# Design review: a minibinder against a Macleaya cordata ribonuclease H domain

The target is a ribonuclease H domain from Macleaya cordata. Its site is mostly helical, with a short stretch of strand and a few loop residues alongside. All binding outcomes here are predictions drawn from computed structures of the complex, and nothing is measured.

Target sequence: MGSLICCDGAARGNPGQAGAGIIIRDHNSSTLATIAMGLGICSNFTAEVVAILLGIEWAVENHKVNIWVVSNSMAAIKAFRDNKIPWFARNRWNSVKNLFQQMKFSHSFREVNFAADALAKQGSFLPSGQIISFNGRLETLAIENPEQIYYRLI

Starting binder, 70 residues: EVSLKELMDIIIEVEEKGEKEIFGEDASFEERQKKLAKLINKEFKKQGIKLKVTPEVLDELYEKSALEDQ

Predicted structure:
Amino acid sequence: MGSLICCDGAARGNPGQAGAGIIIRDHNSSTLATIAMGLGICSNFTAEVVAILLGIEWAVENHKVNIWVVSNSMAAIKAFRDNKIPWFARNRWNSVKNLFQQMKFSHSFREVNFAADALAKQGSFLPSGQIISFNGRLETLAIENPEQIYYRLI
Amino acid sequence: EVSLKELMDIIIEVEEKGEKEIFGEDASFEERQKKLAKLINKEFKKQGIKLKVTPEVLDELYEKSALEDQ
Repeated sequence: MGSLICCDGAARGNPGQAGAGIIIRDHNSSTLATIAMGLGICSNFTAEVVAILLGIEWAVENHKVNIWVVSNSMAAIKAFRDNKIPWFARNRWNSVKNLFQQMKFSHSFREVNFAADALAKQGSFLPSGQIISFNGRLETLAIENPEQIYYRLI
Repeated sequence: EVSLKELMDIIIEVEEKGEKEIFGEDASFEERQKKLAKLINKEFKKQGIKLKVTPEVLDELYEKSALEDQ
């Protein structure tokens, strides 16, 4: 059974202060995790790509080998499907792309992404690199700061 | 002329060759994006391509390239 990973990026302006929002659900629609992350100043497209990458990296860290990634950005979905990953995400994507038994990417227009959209907007008000996450299994909230982040954006 | 695919092939090659300079740990995303744009413009000039790339144009090119393979 797979994990549903709903991703959204939001920027206040294009470019503007941006955030990534991710919500992960199991096959019963129970929330496994949520993530909101501050991205600093970037474009809408950059924010959407980062949100997908963060969701995929969560899946690797949590040993989910069957995932279904959903985003309302057709361009970002196609970038991952076709392995046309921009410079800022390429090395991290290459590190994880072959670790899955099954990985699907779908564009979604509505409803499924309301929670991810809210998380992305929340993220756009966080300092660059700060992460607020929720672990559904443990019902714990975590706040992580950027001091050890490899890139200032990611 | 030069197609979007040809432009992106050159851009990706520039990114791979300049990876160390671009991904230095002391630079912000914006600084890296500007460095990349400069490297791309240098290569475009070398190859006689008359397109000038800004950070914003670079993001647009990636977005358009992703969509054109529909």

In the starting model, binder helices 1 and 2 gather around the target's Trp87, with helix 1 also reaching Arg90 and Asn91. Binder helix 3 runs from the target's Ser43, Phe45 and Thr46 toward Met74, Ala75, Ala79 and the loop carrying Lys84 and Pro86. Each variant is made from, and compared with, the current lead, initially the starting binder.

## Around the target's Trp87 and Thr46

The first variant combines R32M, E56Y and L58W. Binder Arg32 rests against target Trp87, while Glu56 and Leu58 only graze the target's Pro15 and Trp87, respectively. With these substitutions, predicted binding is diminished. The model cannot place the binder reliably, so no single substitution can be blamed.

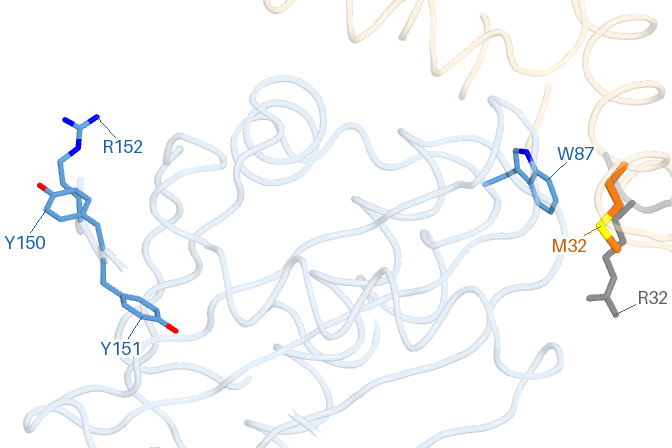
R32M near target Trp87, Tyr150, Tyr151 and Arg152, with the old side chain in gray, the new one in orange and target residues in blue. Dashes in these pictures mark polar contacts in a single prediction; the text counts only contacts that most of the models share.

D59Y replaces a helix 3 aspartate that hydrogen-bonds to target Ser43 and Thr46. The variant is dropped, as it is predicted to bind far worse. No dependable complex emerges. A short carboxylate suits these neighboring hydroxyls, and tyrosine probably cannot reproduce its geometry.

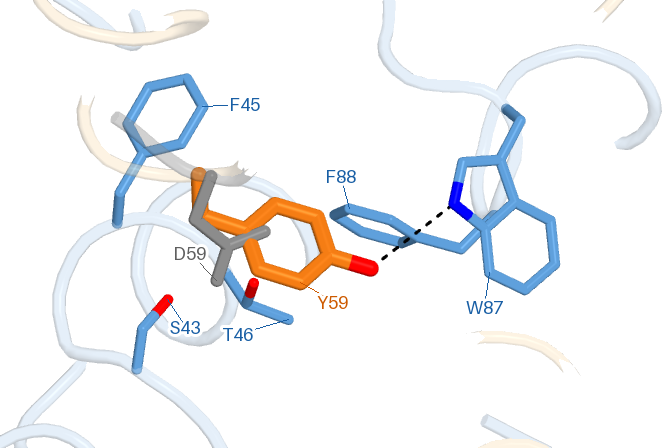
D59Y with target Ser43, Phe45, Thr46, Trp87 and Phe88.

F29S changes the helix 2 phenylalanine that lies against target Thr46, Trp87 and Phe88. This binder is expected to hold the target much more loosely. Its placement is uncertain, but a small, polar serine would plausibly leave that aromatic surface uncovered.

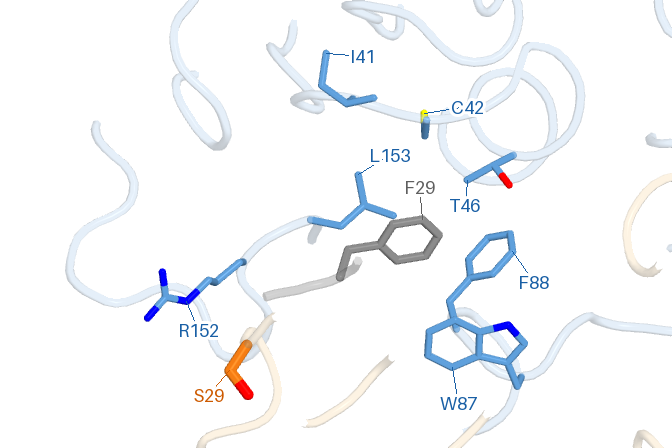
F29S, overlaid on the earlier design's pose, with target residues including Thr46, Trp87 and Phe88.

## Helix 3, from the target's Lys84 to Phe45

S65Y alters a binder serine whose contact with target Lys84 is a backbone hydrogen bond. In its presence, predicted binding is greatly enhanced, and the variant becomes the current lead. Tyr65 keeps the bond and also lies against Lys84. The likely benefit is an aromatic ring covering the hydrocarbon part of the lysine side chain.

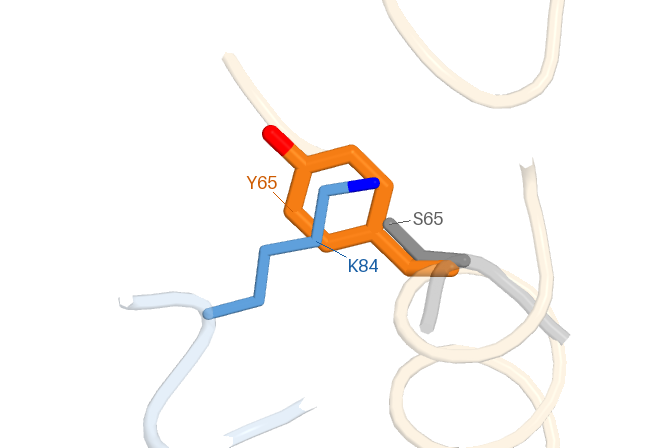
S65Y beside target Lys84.

E56K reverses the charge of binder Glu56, which in the current lead sits against target Pro15. The variant brings no predicted gain or loss and is not carried forward. Lys56 only brushes target Asn14, suggesting that neither the Pro15 contact nor the charge here matters much.

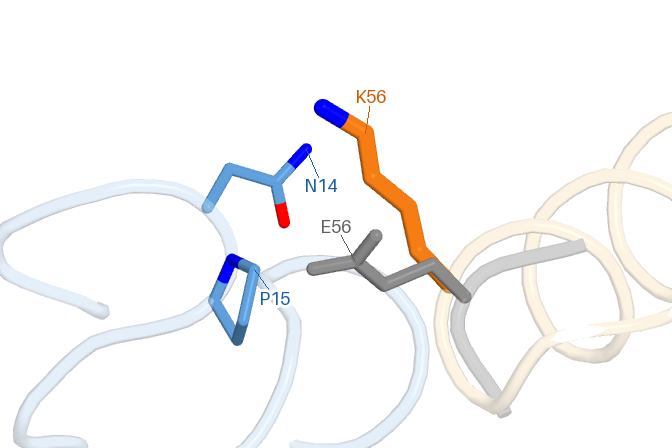
E56K with target Asn14 and Pro15.

E15W, E56D and A66Y come together. Binder Glu15 touches target Trp87 and forms a salt bridge with Arg90, Glu56 meets target Pro15, and Ala66 fits against target Ala75 and Ala79. The modelled binding is much looser, and the binder finds no reliable position. Crowding at position 66 and loss of the salt bridge are both plausible causes.

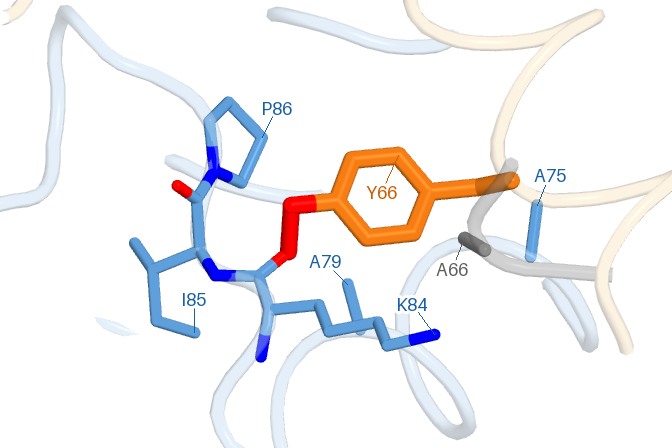
A66Y with target Ala75, Ala79, Lys84, Ile85 and Pro86.

L58I reshapes a binder leucine at the fringe of target Trp87. With isoleucine present, binding appears diminished in the prediction. Ile58 makes no lasting target contact, but losing so faint a touch hardly explains the result. Its branching near the backbone may suit helix 3 less well.

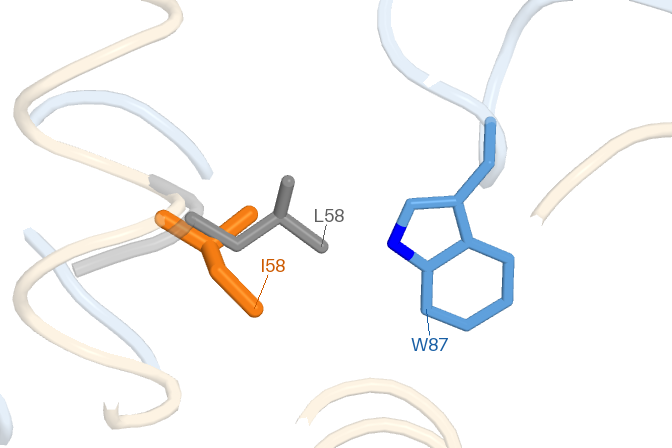
L58I beside target Trp87.

The next variant carries Q33V, E63Q and L67G. Binder Gln33 contacts target Trp87, and Glu63 lies on target Phe45. Binder Leu67 covers target Met74 and Ala75 and has a backbone hydrogen bond with Lys78. The variant is dropped for far worse predicted binding. Val33 and Gln63 keep their partners and Phe29 gains target Cys42, but Gly67 merely skims Lys78. Losing the leucine's nonpolar cover to a helix-weakening glycine is a likely contributor, though it is not isolated.

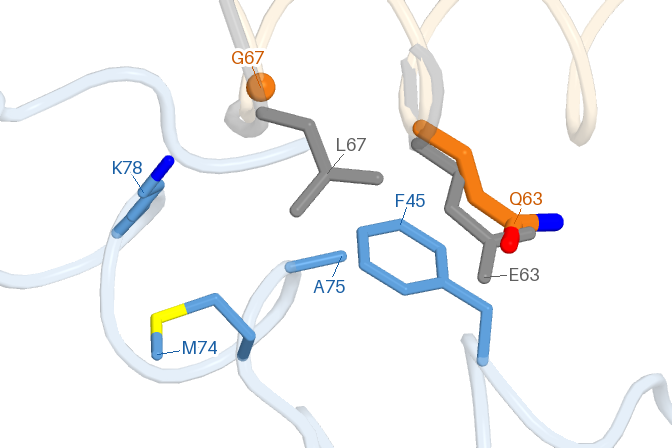
L67G and E63Q with target Phe45, Met74, Ala75 and Lys78.

E63D shortens the binder glutamate on target Phe45 by one methylene. This binder is predicted to hold far more loosely than the current lead, and its pose is unresolved. Since the charge is unchanged, the cause is probably shorter reach across the ring or aspartate's poorer fit in a helix.

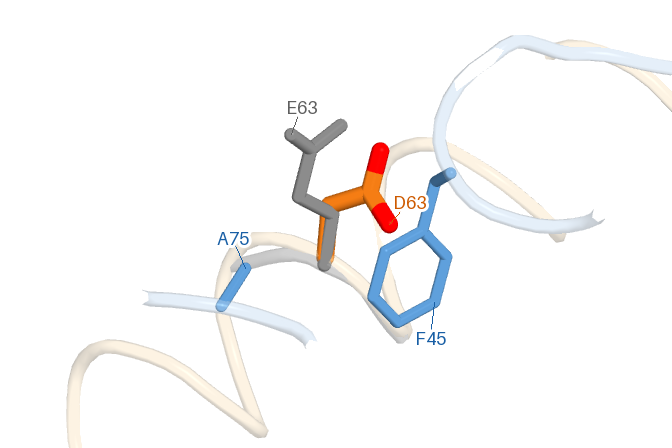
E63D, overlaid on the earlier design's pose, with target Phe45 and Ala75.

L58N, E63D and Y65I together alter the binder's light touch on target Trp87 and its contacts with Phe45 and Lys84. In their presence, computed binding is sharply diminished, with no trustworthy pose. E63D alone has a similar effect, so little can be inferred about the other two.

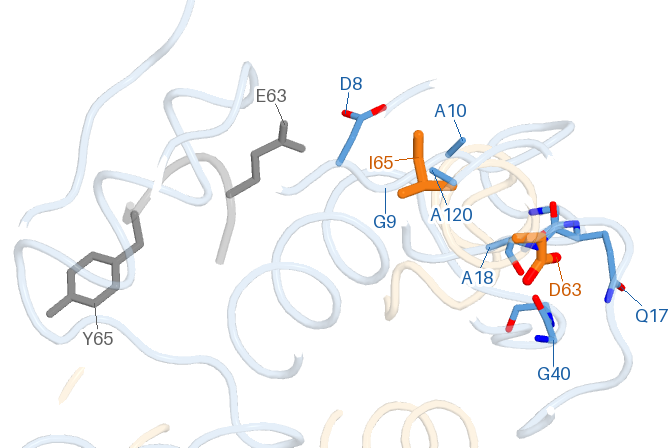
E63D and Y65I, overlaid on the earlier design's pose, with target residues including Asp8, Gln17, Ile41 and Ala120.

## The rim of the site and the target's Arg90

A27L, R32Q and Q70N span the binder. Ala27 sits in a loop without steady target contact, Arg32 leans on target Trp87, and the terminal Gln70 rests against target Lys84. The variant is a keeper: it is predicted to bind better and becomes the current lead, retaining S65Y. Leu27 still has no steady partner, Gln32 stays on Trp87, and Asn70 hydrogen-bonds to Lys84. That bond may help, as may removing the charge at position 32, but the gain belongs to the set.

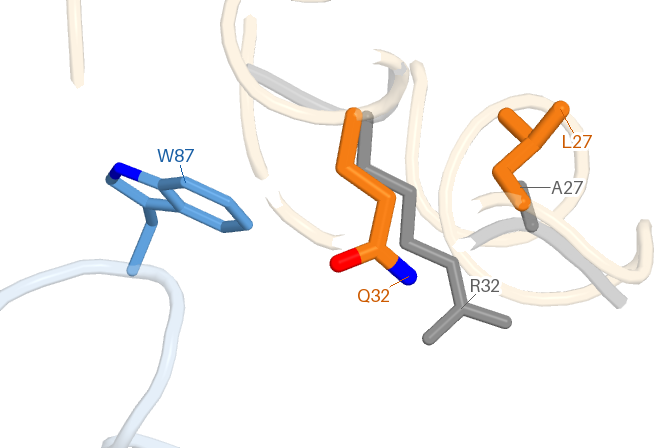
R32Q and A27L with target Trp87.

E15Q, E30Q and E68S each remove a negative charge. Binder Glu15 contacts target Trp87 and pairs with Arg90, Glu30 has no stable partner, and Glu68 has a backbone hydrogen bond with target Lys84. This binder is expected to bind much like the current lead, which stays in place.

Gln15 keeps Trp87 but loses the salt bridge, which binder Glu16 takes over. Gln30 hydrogen-bonds to the backbone of target Ile41, and Ser68 adds a hydrogen bond to Lys84. Binder Leu58 and Tyr62 settle against Trp87, while Tyr62 loses its hydrogen bond to Arg90. The gains and losses seem to cancel.

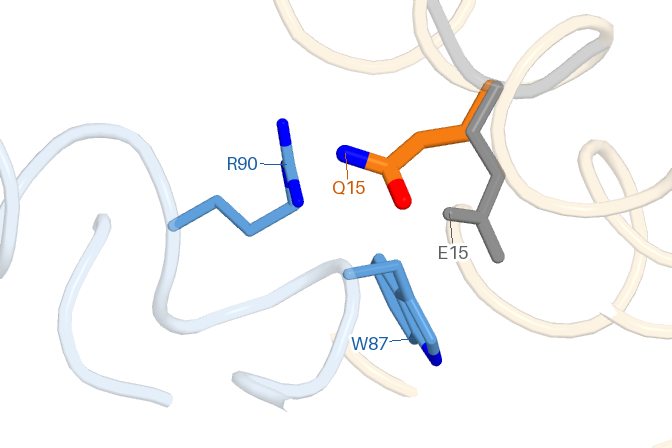
E15Q with target Trp87 and Arg90.

E15R, F23Y and Y62K involve the same region. Binder Glu15 pairs with target Arg90 and, like Phe23, touches Trp87. Binder Tyr62 lies on target Pro86 and hydrogen-bonds to Arg90. With these substitutions, predicted binding is greatly diminished, and no convincing complex forms. Positive charges in place of Arg90's partners could repel it, although an effect of F23Y cannot be excluded.

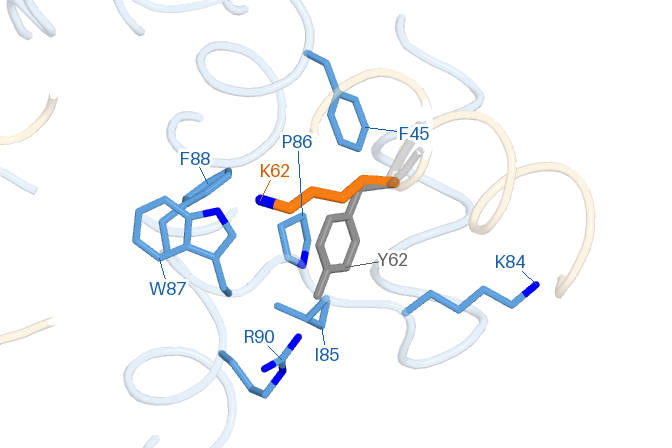
Y62K, overlaid on the earlier design's pose, with target residues including Pro86, Trp87 and Arg90.

## The target's Trp87, Phe88 and their flanks

D59Y returns on the current lead, where binder Asp59 still hydrogen-bonds to target Ser43 and Thr46. The variant is predicted to bind worse and is dropped. Here Tyr59 has a defined position, hydrogen-bonding to target Trp87 and touching Phe88. These contacts apparently do not make up for the aspartate's bonds to the hydroxyls.

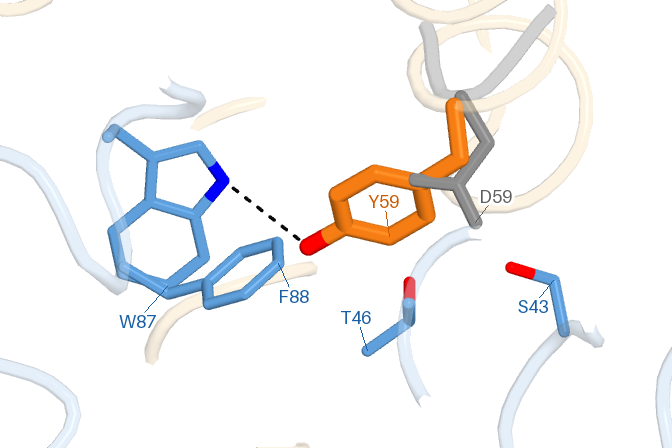
D59Y with target Ser43, Thr46, Trp87 and Phe88.

F23V, A66M and E68M change binder Phe23 on target Trp87, Ala66 against target Ala75 and Ala79, and Glu68 with its backbone bond to target Lys84. Binding is computed to be far looser, and the placement is unreliable. Valine may cover too little of the tryptophan, or methionine may be too large for the space opposite the alanines, as tyrosine may be.

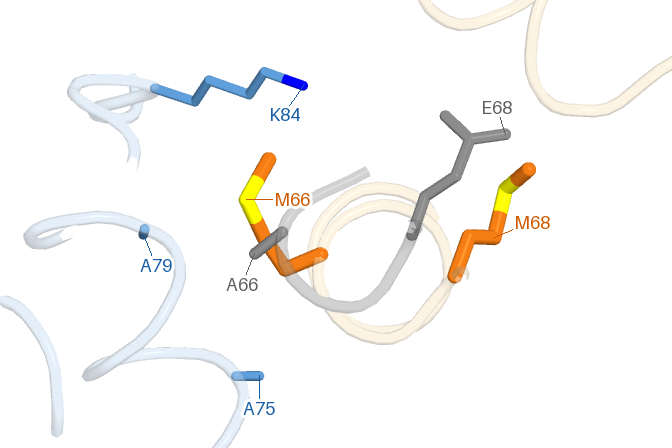
A66M and E68M with target Ala75, Ala79 and Lys84.

Q33R replaces a helix 2 glutamine that borders target Trp87. In its presence, modelled binding is diminished. Arg33 still meets Trp87, while binder Glu56 and Asp59 gain close contact with target Pro15 and Ser43, respectively. The contacts do not explain the decline.

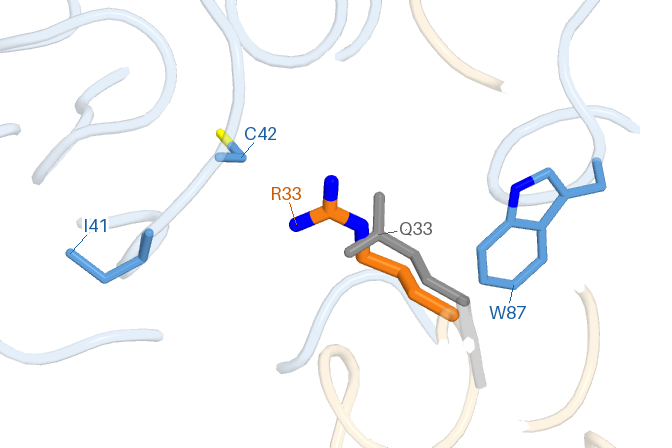
Q33R with target Ile41, Cys42 and Trp87.

I22D, L36I and Y65D follow. Binder Ile22 now only grazes target Trp87, Leu36 sits against it, and Tyr65 lies along target Lys84. The variant is dropped, with far worse predicted binding and no settled pose. Although aspartate could in principle pair with lysine, it removes the ring that seems useful at position 65. A charge at position 22 may also disturb the nonpolar surroundings of Trp87.

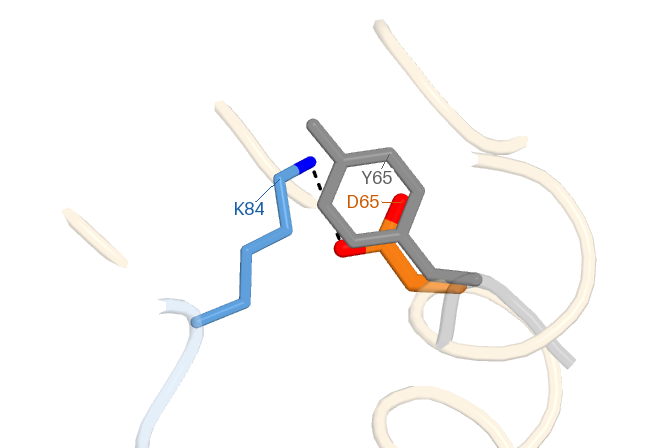
Y65D beside target Lys84.

L36Y puts an aromatic ring in place of the helix 2 leucine on target Trp87. This binder is predicted to bind about as tightly as the current lead, so leucine stays. Tyr36 maintains the Trp87 contact, while binder Phe29 loses touch with target Thr46. The position seems to accept a larger side chain without net benefit.

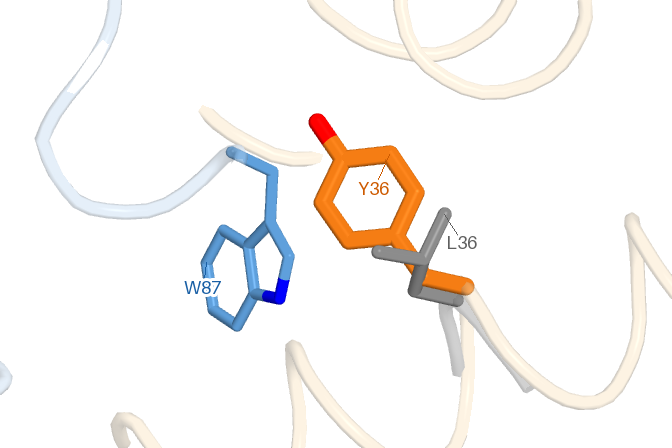
L36Y beside target Trp87.

F29K, L36I and E63K alter binder Phe29 on target Thr46, Trp87 and Phe88, Leu36 on target Trp87, and Glu63 on target Phe45 and Ala75. With all three present, predicted binding is greatly diminished. Lys29 leaves the aromatic patch to hydrogen-bond with the backbone of target Leu39 and touch Ile154. Ile36 keeps Trp87, binder Ile22 closes against it, and Lys63 retains only Phe45. Uncovering the patch would fit the F29S result, though the other substitutions may contribute.

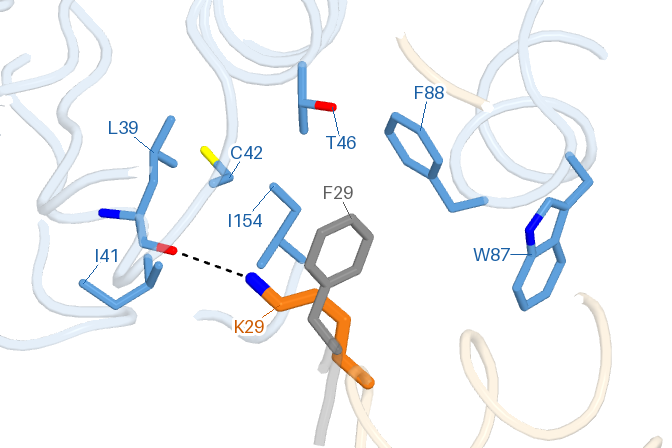
F29K with target residues including Leu39, Thr46, Trp87, Phe88 and Ile154.

## The interface as a whole

The best design overall is the lead carrying A27L, R32Q, S65Y and Q70N. It is predicted to bind far better than the starting binder, and its interface is modelled with confidence.

Final sequence: EVSLKELMDIIIEVEEKGEKEIFGEDLSFEEQQKKLAKLINKEFKKQGIKLKVTPEVLDELYEKYALEDN

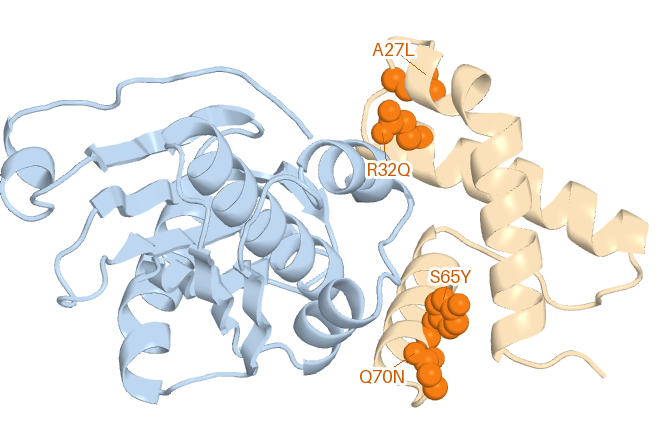
The whole final complex, with the target in pale blue, the binder in pale orange and the side chains that differ from the start as orange spheres.

The predictions favor a binder that surrounds target Trp87, here with Glu15, Phe23, Phe29, Gln32, Gln33 and Leu36. The clearest preference is for phenylalanine at position 29, where it also reaches target Thr46 and Phe88. Position 33 favors glutamine over arginine, while position 36 accepts leucine or tyrosine. Target Arg90 seems to suit an acidic partner, which binder position 15 or 16 can supply.

Along helix 3, the models favor leucine at 58, aspartate at 59 for the target's Ser43 and Thr46 hydroxyls, and the full length of glutamate at 63 over target Phe45. Tyrosine at 65, against target Lys84, gives the only predicted gain traced to a single substitution. Beyond it, the binder's tail adds polar contacts, with Glu68 and Asn70 hydrogen-bonding to target Lys84 and Asp69 forming a salt bridge with target Lys78.

On single-substitution evidence, the predictions argue against F29S, Q33R, L58I, D59Y and E63D. More tentatively, because the evidence comes from combined substitutions, they favor keeping a small Ala66 and a nonpolar Leu67 against the target's Met74, Ala75 and Ala79 surface, and avoiding positive charges opposite target Arg90.